Residue replacements in a minibinder directed at a clostridial Uma2 family endonuclease

The target is a Uma2 family endonuclease from Clostridium, possibly a single domain of it.

Target sequence: MMMMCPASNLHRIIVHYIFNELLDQTDSANNVGSEATRIDVNYILKNPNKKYKYLEPDVFAGGDLLWKGEILVSAPELVVEVLSFTTAKYDRTEKMDLYKSIGVKEYILVSQDGSVELYNLENDNYRDYIKIDNIFKSNYLNITLDFDKIFTLVKNKFN

Starting binder sequence: MSDDEIELTEEEIARVLGRLIKVMTDPKASPGYKRRYYKQRMKNVSPGVREMAAEIVAAIEAAQQ

Structure prediction before any mutation:
Amino acid sequence: MMMMCPASNLHRIIVHYIFNELLDQTDSANNVGSEATRIDVNYILKNPNKKYKYLEPDVFAGGDLLWKGEILVSAPELVVEVLSFTTAKYDRTEKMDLYKSIGVKEYILVSQDGSVELYNLENDNYRDYIKIDNIFKSNYLNITLDFDKIFTLVKNKFN
Amino acid sequence: MSDDEIELTEEEIARVLGRLIKVMTDPKASPGYKRRYYKQRMKNVSPGVREMAAEIVAAIEAAQQ
């Protein structure tokens, strides 16, 4: 009983438009990415004898990111996860803890209804989120995300 | 829609191809990154857009040899 739902298409389209905005603003494609990029958590934490642990962010951006082949071996400053009904709990718990542990500075959760939550890393912790109304301006990267623009583009693809 | 293809306006096509050129000519982007980007971005475009993209990539690769 596999659910073919607009939500899975919606997730993909939101991810693509956010990534497009980052790609348009970066000085190098090497510093932004989306889907199917693995982050090697144990490499970053210097835990060589642990089981392999990978993160696959929906969208990410950083400065001077380090790669080993197709694997990202440094923590991006910015990660964006687009919530789905089935993954929202994981994104707010275990995945969030992993991003915190590797030092991701700005963790953004985007709901498919358009709400946006920002978690800033402060003293090695993500405290209470800040609700983003429209504009997110990174404190670490020369990147601005206009979520009203992004969701308008998304909406136009489904009309 | 009968398949995963998304219809793009002329402006959207220009932006898709412009971004492709930006990635494929970026000296800091590894060959693996470029292959992954191409695969992901060409997955849901029309055959016509895919053919234009293939021609652009071939030209870039020839110029880089």

All structures and outcomes described here are computed predictions, and none comes from a laboratory measurement.

1. The first design introduces N44→V in the binder's second helix. The starting binder cannot be placed reliably on the target, so N44 has no assignable contacts. The design outperforms it in silico and becomes the parent sequence. V44 only grazes target H16, which hardly explains the gain.

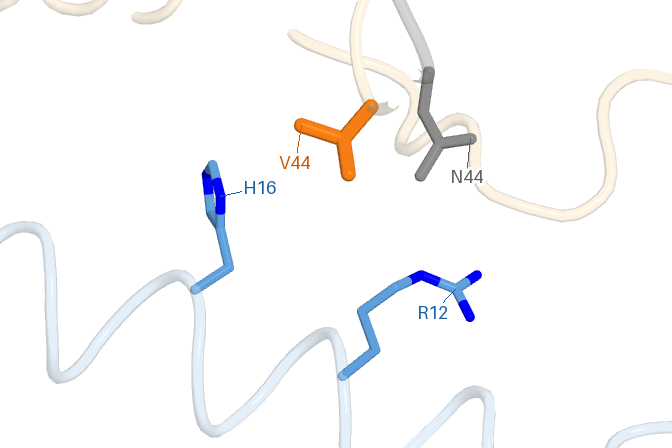
N44→V near target R12 and H16, with the old side chain in gray, the new one in orange and target residues in blue. Throughout, dashed lines are the polar contacts of just the one model drawn; the discussion ignores those that don't recur across predictions.

2. K28→L + Y37→F alters a binder loop lysine that brushes target S28 and N30, and a second-helix tyrosine that rests against target F19 and L23. Predicted stability is essentially unchanged, and the parent sequence stays. Both new residues reproduce the old contacts, suggesting that neither the lysine's charge nor the tyrosine's hydroxyl contributes much.

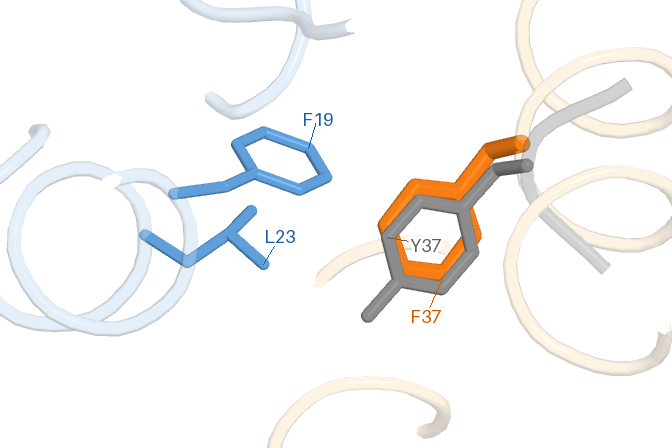
Y37→F beside target F19 and L23.

3. In K28→G + Y33→F, the same lysine changes along with a second-helix tyrosine that lies against target A29 and hydrogen-bonds to the backbone of target A29 and V32. This design underperforms severely in silico, and its placement becomes uncertain. Phenylalanine lacks the hydroxyl for those bonds, while glycine may loosen the loop; either could be responsible.

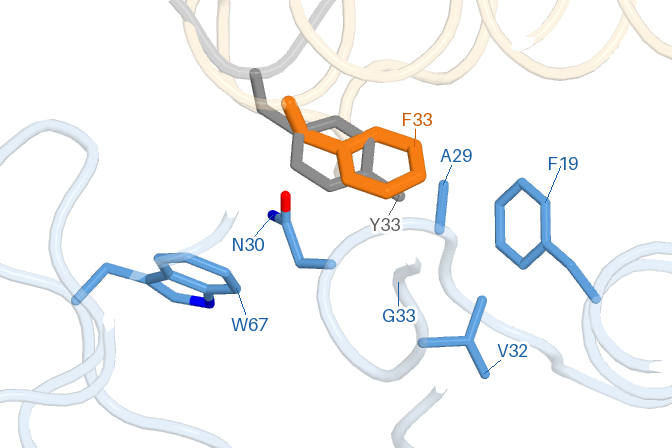
Y33→F with target F19, A29, N30, V32, G33 and W67.

4. Y33→S + Q40→L replaces that backbone-bonding tyrosine and a second-helix glutamine in faint contact with target E35 and A36. The pair is predicted to stabilize the complex and enters the parent sequence. S33 sits against target N30 and hydrogen-bonds to it, while L40 settles onto target F19 and S34. A new polar partner and better cover for an aromatic ring are both plausible gains, but their shares cannot be separated.

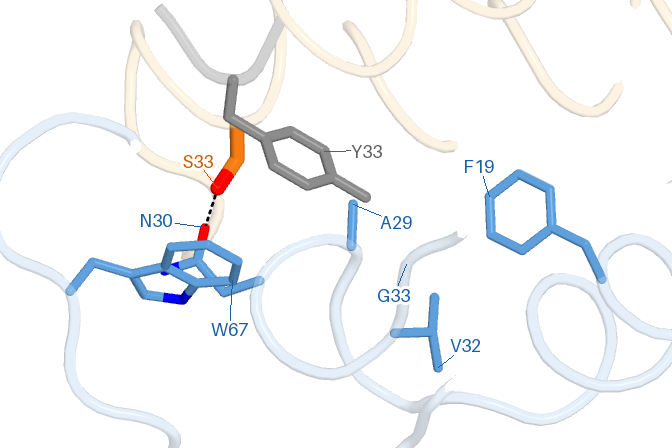
Y33→S with target F19, A29, N30, V32, G33 and W67.

5. D4→W + S33→T changes an aspartate in the binder's N-terminal loop, whose backbone bonds to target R12, and the serine paired with target N30. A large destabilization is predicted, and the design is dropped. W4 lies against target R12 and I13 without the backbone bond. T33 keeps its bond to N30 and also touches target A29, while binder L40 slips from target F19 toward E35. The lost bond or the displaced leucine may account for the decline.

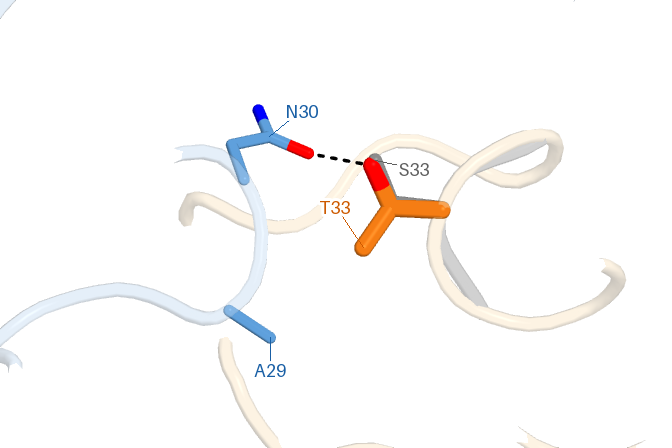
S33→T next to target A29 and N30.

6. Binder D26, in the loop between the helices, skims target D27, S28 and A29, and binder L40 covers target F19 and S34. The design D26→N + L40→I falls far below the parent sequence in silico. N26 only brushes S28, I40 keeps F19 but loses S34, and binder D4 loses its backbone bond to target R12. Isoleucine's branching near the backbone may fit poorly, though the loop replacement could equally be at fault.

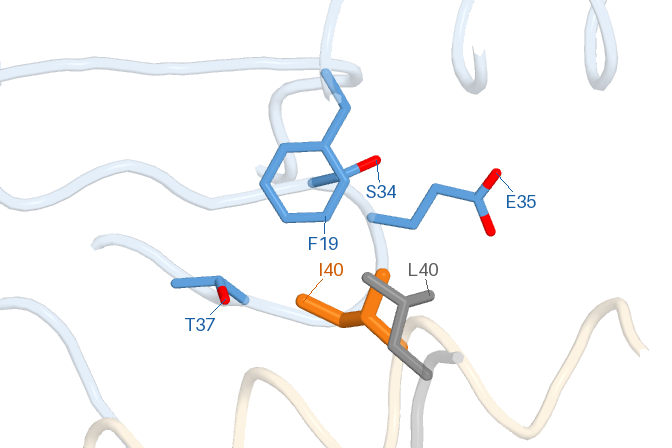
L40→I among target F19, S34, E35 and T37.

7. R41→N shortens a second-helix arginine that hydrogen-bonds to target H16 and N20 and leans on target F19. This single replacement is predicted to destabilize the complex greatly, leaving no dependable binding arrangement. Arginine can lay its long chain against a ring while its tip reaches polar partners, and asparagine is probably too short to do both.

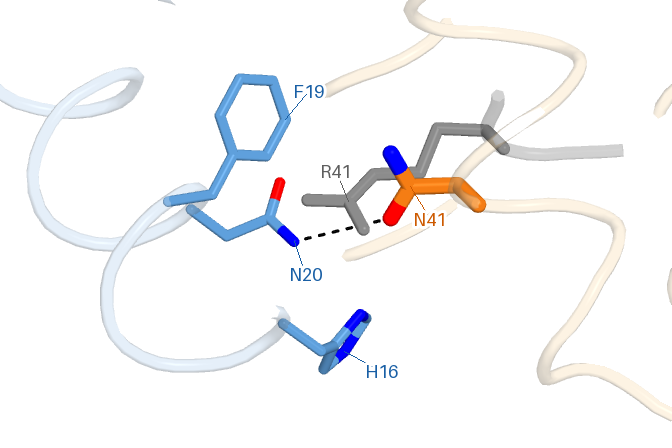
R41→N facing target H16, F19 and N20.

8. L8→I + D26→N concerns two binder loop residues with marginal contacts, L8 with target H16 and K157, and D26 with target D27, S28 and A29. In silico the design underperforms by a wide margin and cannot be docked with confidence. Such light contacts do not explain the loss. D26→N has now appeared in two very poor designs, but each time with another replacement.

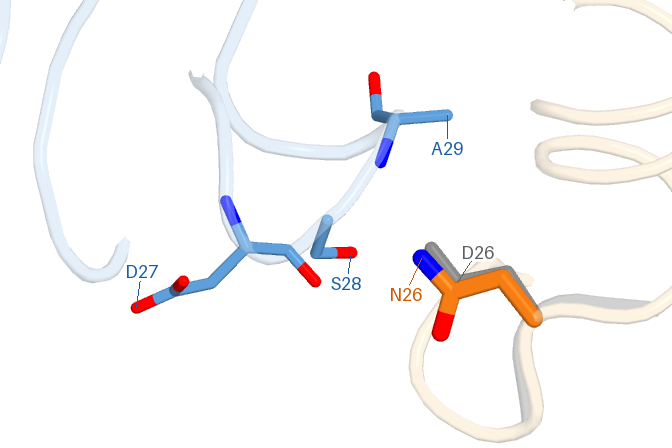
D26→N, with the variant laid onto the earlier design's pose, near target D27, S28 and A29.

9. E12→V removes a glutamate in the binder's first helix that hydrogen-bonds to target Y17 and forms a salt bridge with target K157. The predicted destabilization is large, and the binder no longer has a well-defined position. Valine can make neither interaction, so the carboxylate probably anchors this helix.

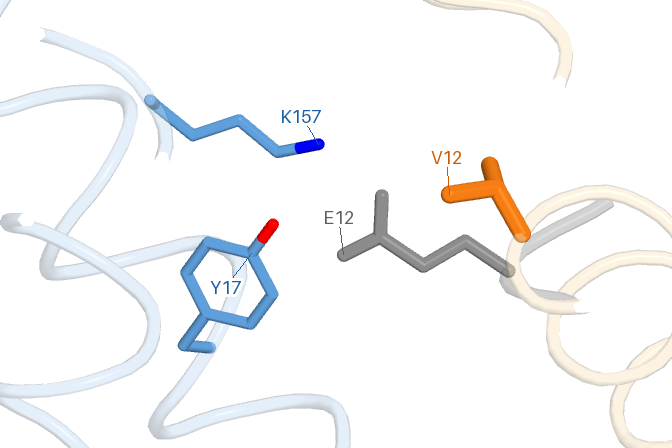
E12→V, with the variant laid onto the earlier design's pose, beside target Y17 and K157.

10. A29→V + Y37→V enlarges a binder loop alanine that grazes target A29 and N30, and shrinks the tyrosine lying on target F19 and L23. The design outperforms the parent sequence in silico and takes its place. Binder V29 now rests against target A29, while V37 makes only glancing contact with target L23 and A29. Binder R36 gains hydrogen bonds to the backbone of target A29 and V32, the partners once held by binder Y33. A closer fit along this stretch may outweigh the lost aromatic contact, although neither replacement is tested alone.

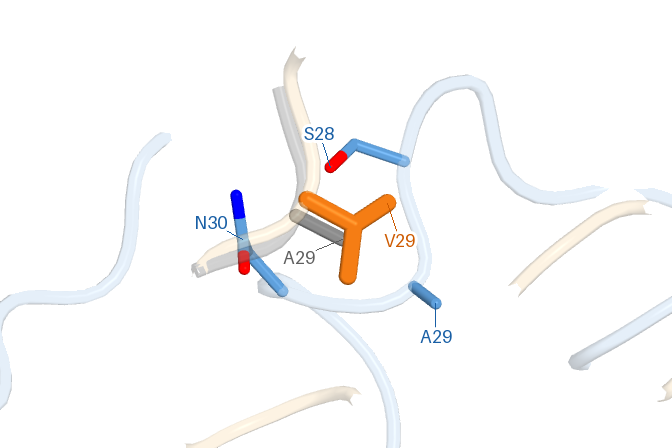
A29→V in the binder, near target S28, A29 and N30.

11. E7→L + K22→R replaces an N-terminal loop glutamate whose backbone bonds to target K157, and a first-helix lysine with no persistent target contact. The combination is predicted to destabilize the complex and is not kept. L7 retains the backbone bond and R22 adds a hydrogen bond to the backbone of target L23, so the contacts give no reason for the decline.

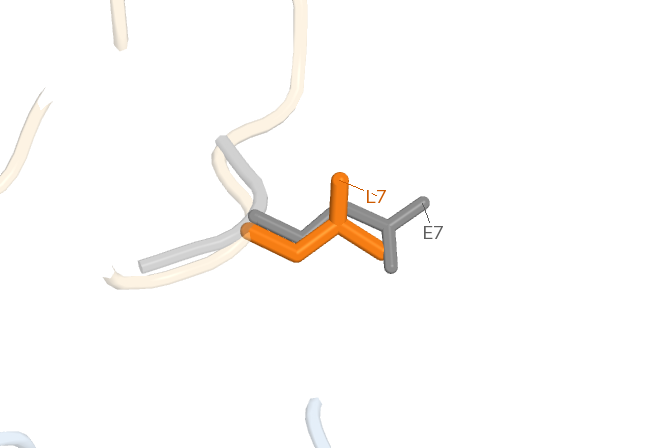
E7→L, with no target residue close enough to be drawn.

12. K39→A truncates a second-helix lysine that forms a salt bridge with target E70. The design performs on a par with the parent sequence in silico, and the lysine is retained. A39 has no lasting contact with the target. The bridge therefore appears dispensable, perhaps because surface charge pairs gain little over being solvated by water.

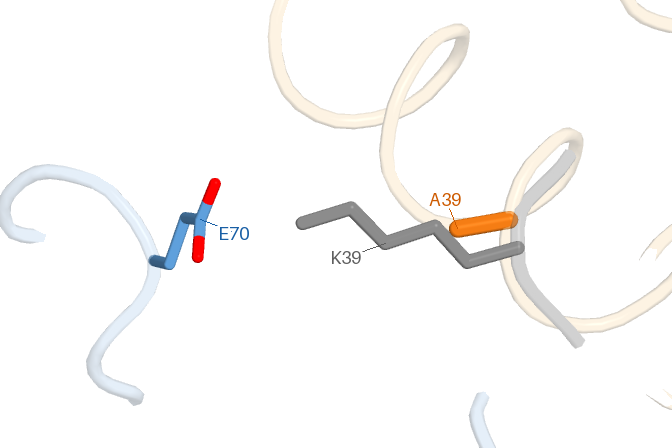
K39→A opposite target E70.

13. E7→L + K39→E combines replacements at the residue whose backbone meets target K157 and at the lysine paired with target E70. The design underperforms in silico and is set aside. L7 keeps the backbone bond, and E39 finds no steady partner. Repulsion from E70 is conceivable, but simply losing the bridge costs little, and E7→L is shared with another weaker design.

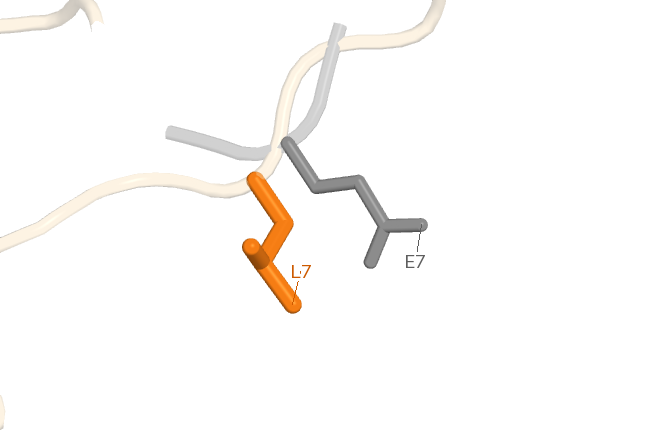
E7→L, shown without target residues because none lies near enough.

14. M1→V + K43→T alters the binder's first residue, which makes no regular target contact, and a second-helix lysine salt-bridged to target E35. A less stable complex is predicted, so the parent sequence stands. V1 remains free, and T43 exchanges the bridge for a backbone hydrogen bond to target R12. Binder D3 loses its own backbone bond to R12, and binder I6 leaves target H16. The missing charge pair and the disturbed N-terminal loop may both contribute.

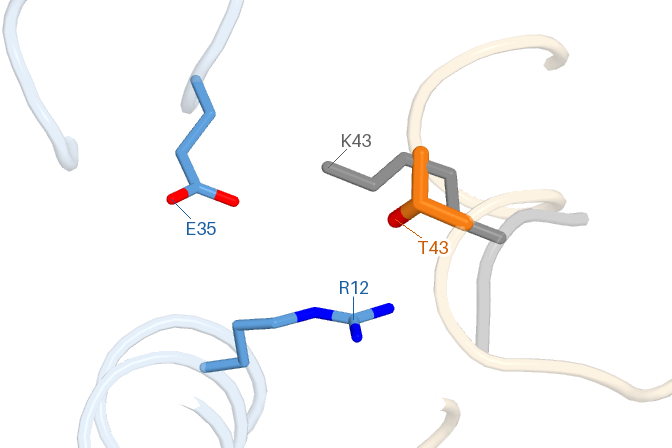
K43→T with target R12 and E35.

15. L40→E + R41→K changes the leucine on target F19 and S34 and the arginine that engages target H16, F19 and N20. This design underperforms in silico and is not carried forward. E40 keeps the leucine's contacts and hydrogen-bonds to S34, but brings a negative charge close to target E35. K41 still reaches F19 and N20 but makes no bond to H16. Elsewhere, binder I6 moves from target H16 to N9, binder V23 and V44 gain contact with target L23 and H16 respectively, and binder D3 loses its bond to target R12. Charge repulsion and lysine's more limited hydrogen bonding are likely costs.

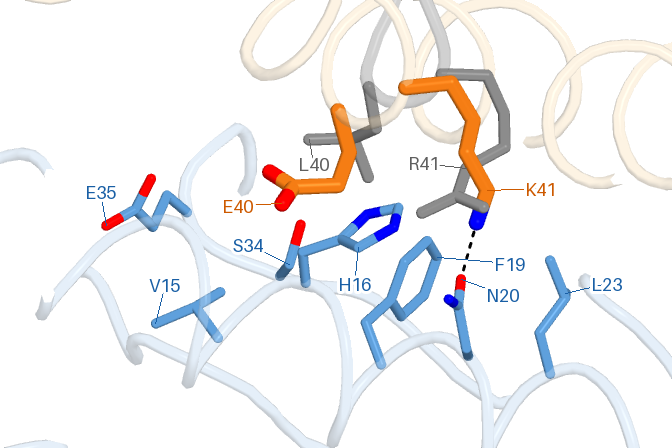
L40→E + R41→K with target V15, H16, F19, N20, L23, S34 and E35.

16. E12→M + R36→L replaces the glutamate that engages target Y17 and K157, and the second-helix arginine that lies against target W67 while bonding to the backbone of target A29 and V32. The complex is predicted to be greatly destabilized, with no reliable placement of the binder. Neither hydrophobic side chain can supply the former polar bonds. Since E12→V alone causes a similar collapse, the cost of losing R36 remains unknown.

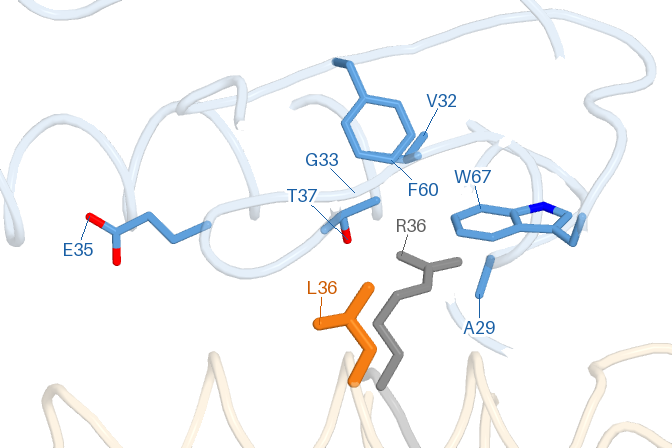
R36→L among target A29, V32, G33, E35, T37, F60 and W67.

17. E7→L is made alone, at the loop position whose backbone bonds to target K157. It underperforms the parent sequence in silico and is discarded. The bond survives, so the contacts do not explain the result; glutamate may offer a longer-range attraction to K157 or simply suit an exposed loop. This replacement could by itself account for the declines in designs 11 and 13.

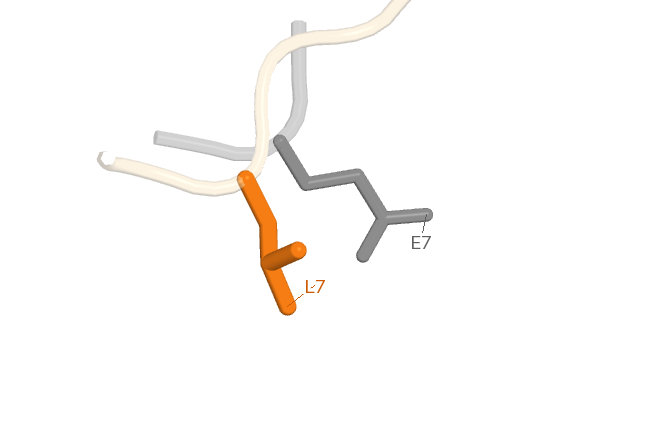
E7→L, with no target residue within drawing distance.

18. I6→S + R41→N changes an N-terminal loop isoleucine nestled against target R12, I13 and H16, and the arginine spanning target H16, F19 and N20. In silico the design underperforms heavily and is dropped. The binder shifts, with S6 just reaching target K157 and N41 keeping only a bond to N20. Binder D3 and D4 lose their backbone bonds to target R12, and binder R19 leaves target L23. New contacts from binder V37 to target F19 and L23, and from binder K43 to R12, evidently do not compensate. R41→N is already very costly alone, so the part played by I6→S is unresolved.

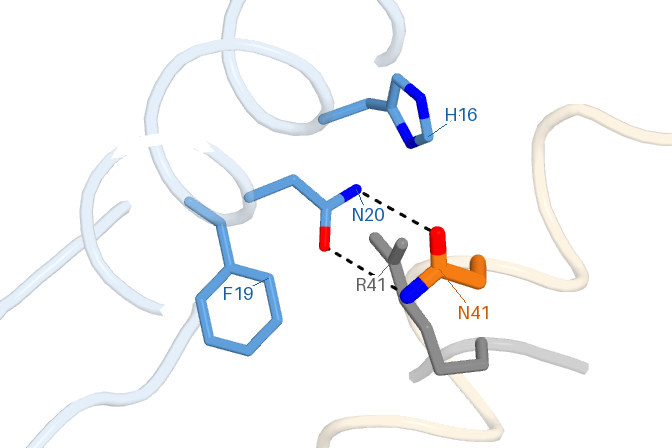
R41→N with target H16, F19 and N20.

The best design overall is design 10, which carries A29→V + Y33→S + Y37→V + Q40→L + N44→V. It far outperforms the starting binder in silico, and its interface is predicted with confidence.

Final binder sequence: MSDDEIELTEEEIARVLGRLIKVMTDPKVSPGSKRRVYKLRMKVVSPGVREMAAEIVAAIEAAQQ

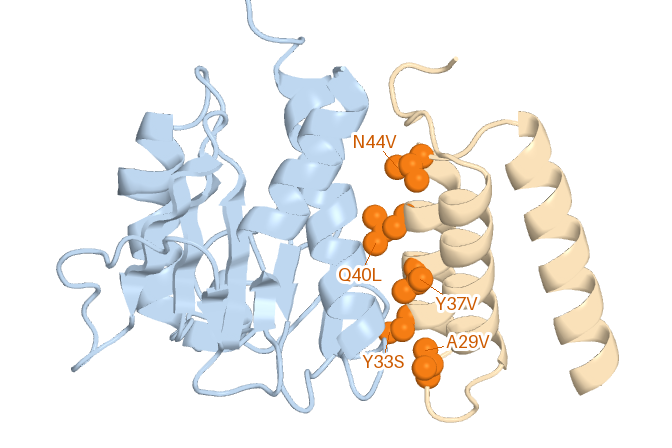
The whole final complex, with the target in pale blue, the binder in pale orange and the side chains that differ from the start as orange spheres.

The predictions most clearly favor two charged binder residues: a glutamate at position 12 for target Y17 and K157, and an arginine at 41, long enough to lie on target F19 while bonding to H16 and N20. Single replacements also support valine over asparagine at 44 and glutamate over leucine at 7, although the contacts explain neither preference.

Paired replacements favor, less definitely, a leucine at binder position 40 over target F19 and S34, a small hydroxyl-bearing serine at 33 for target N30, and compact valines at 29 and 37, with R36 bonding to the backbone of target A29 and V32. In the modelled complex, the binder's N-terminal loop holds target R12 through its backbone and supplies the hydrophobic I6, and several weaker designs disturb this arrangement. Binder R19 and R35 form salt bridges with target D24 and E70 respectively, but neither is tested. Binder K43 pairs with target E35 and seems worth keeping, whereas the bridge from K39 appears optional.

The predictions argue against a hydrophobic residue at binder position 12 or a short side chain at 41 and, more tentatively, against an acid at 40 beside target E35. They favor preserving the polar anchors and fitting modest side chains around them, since added contacts alone often fail to improve the computed outcome.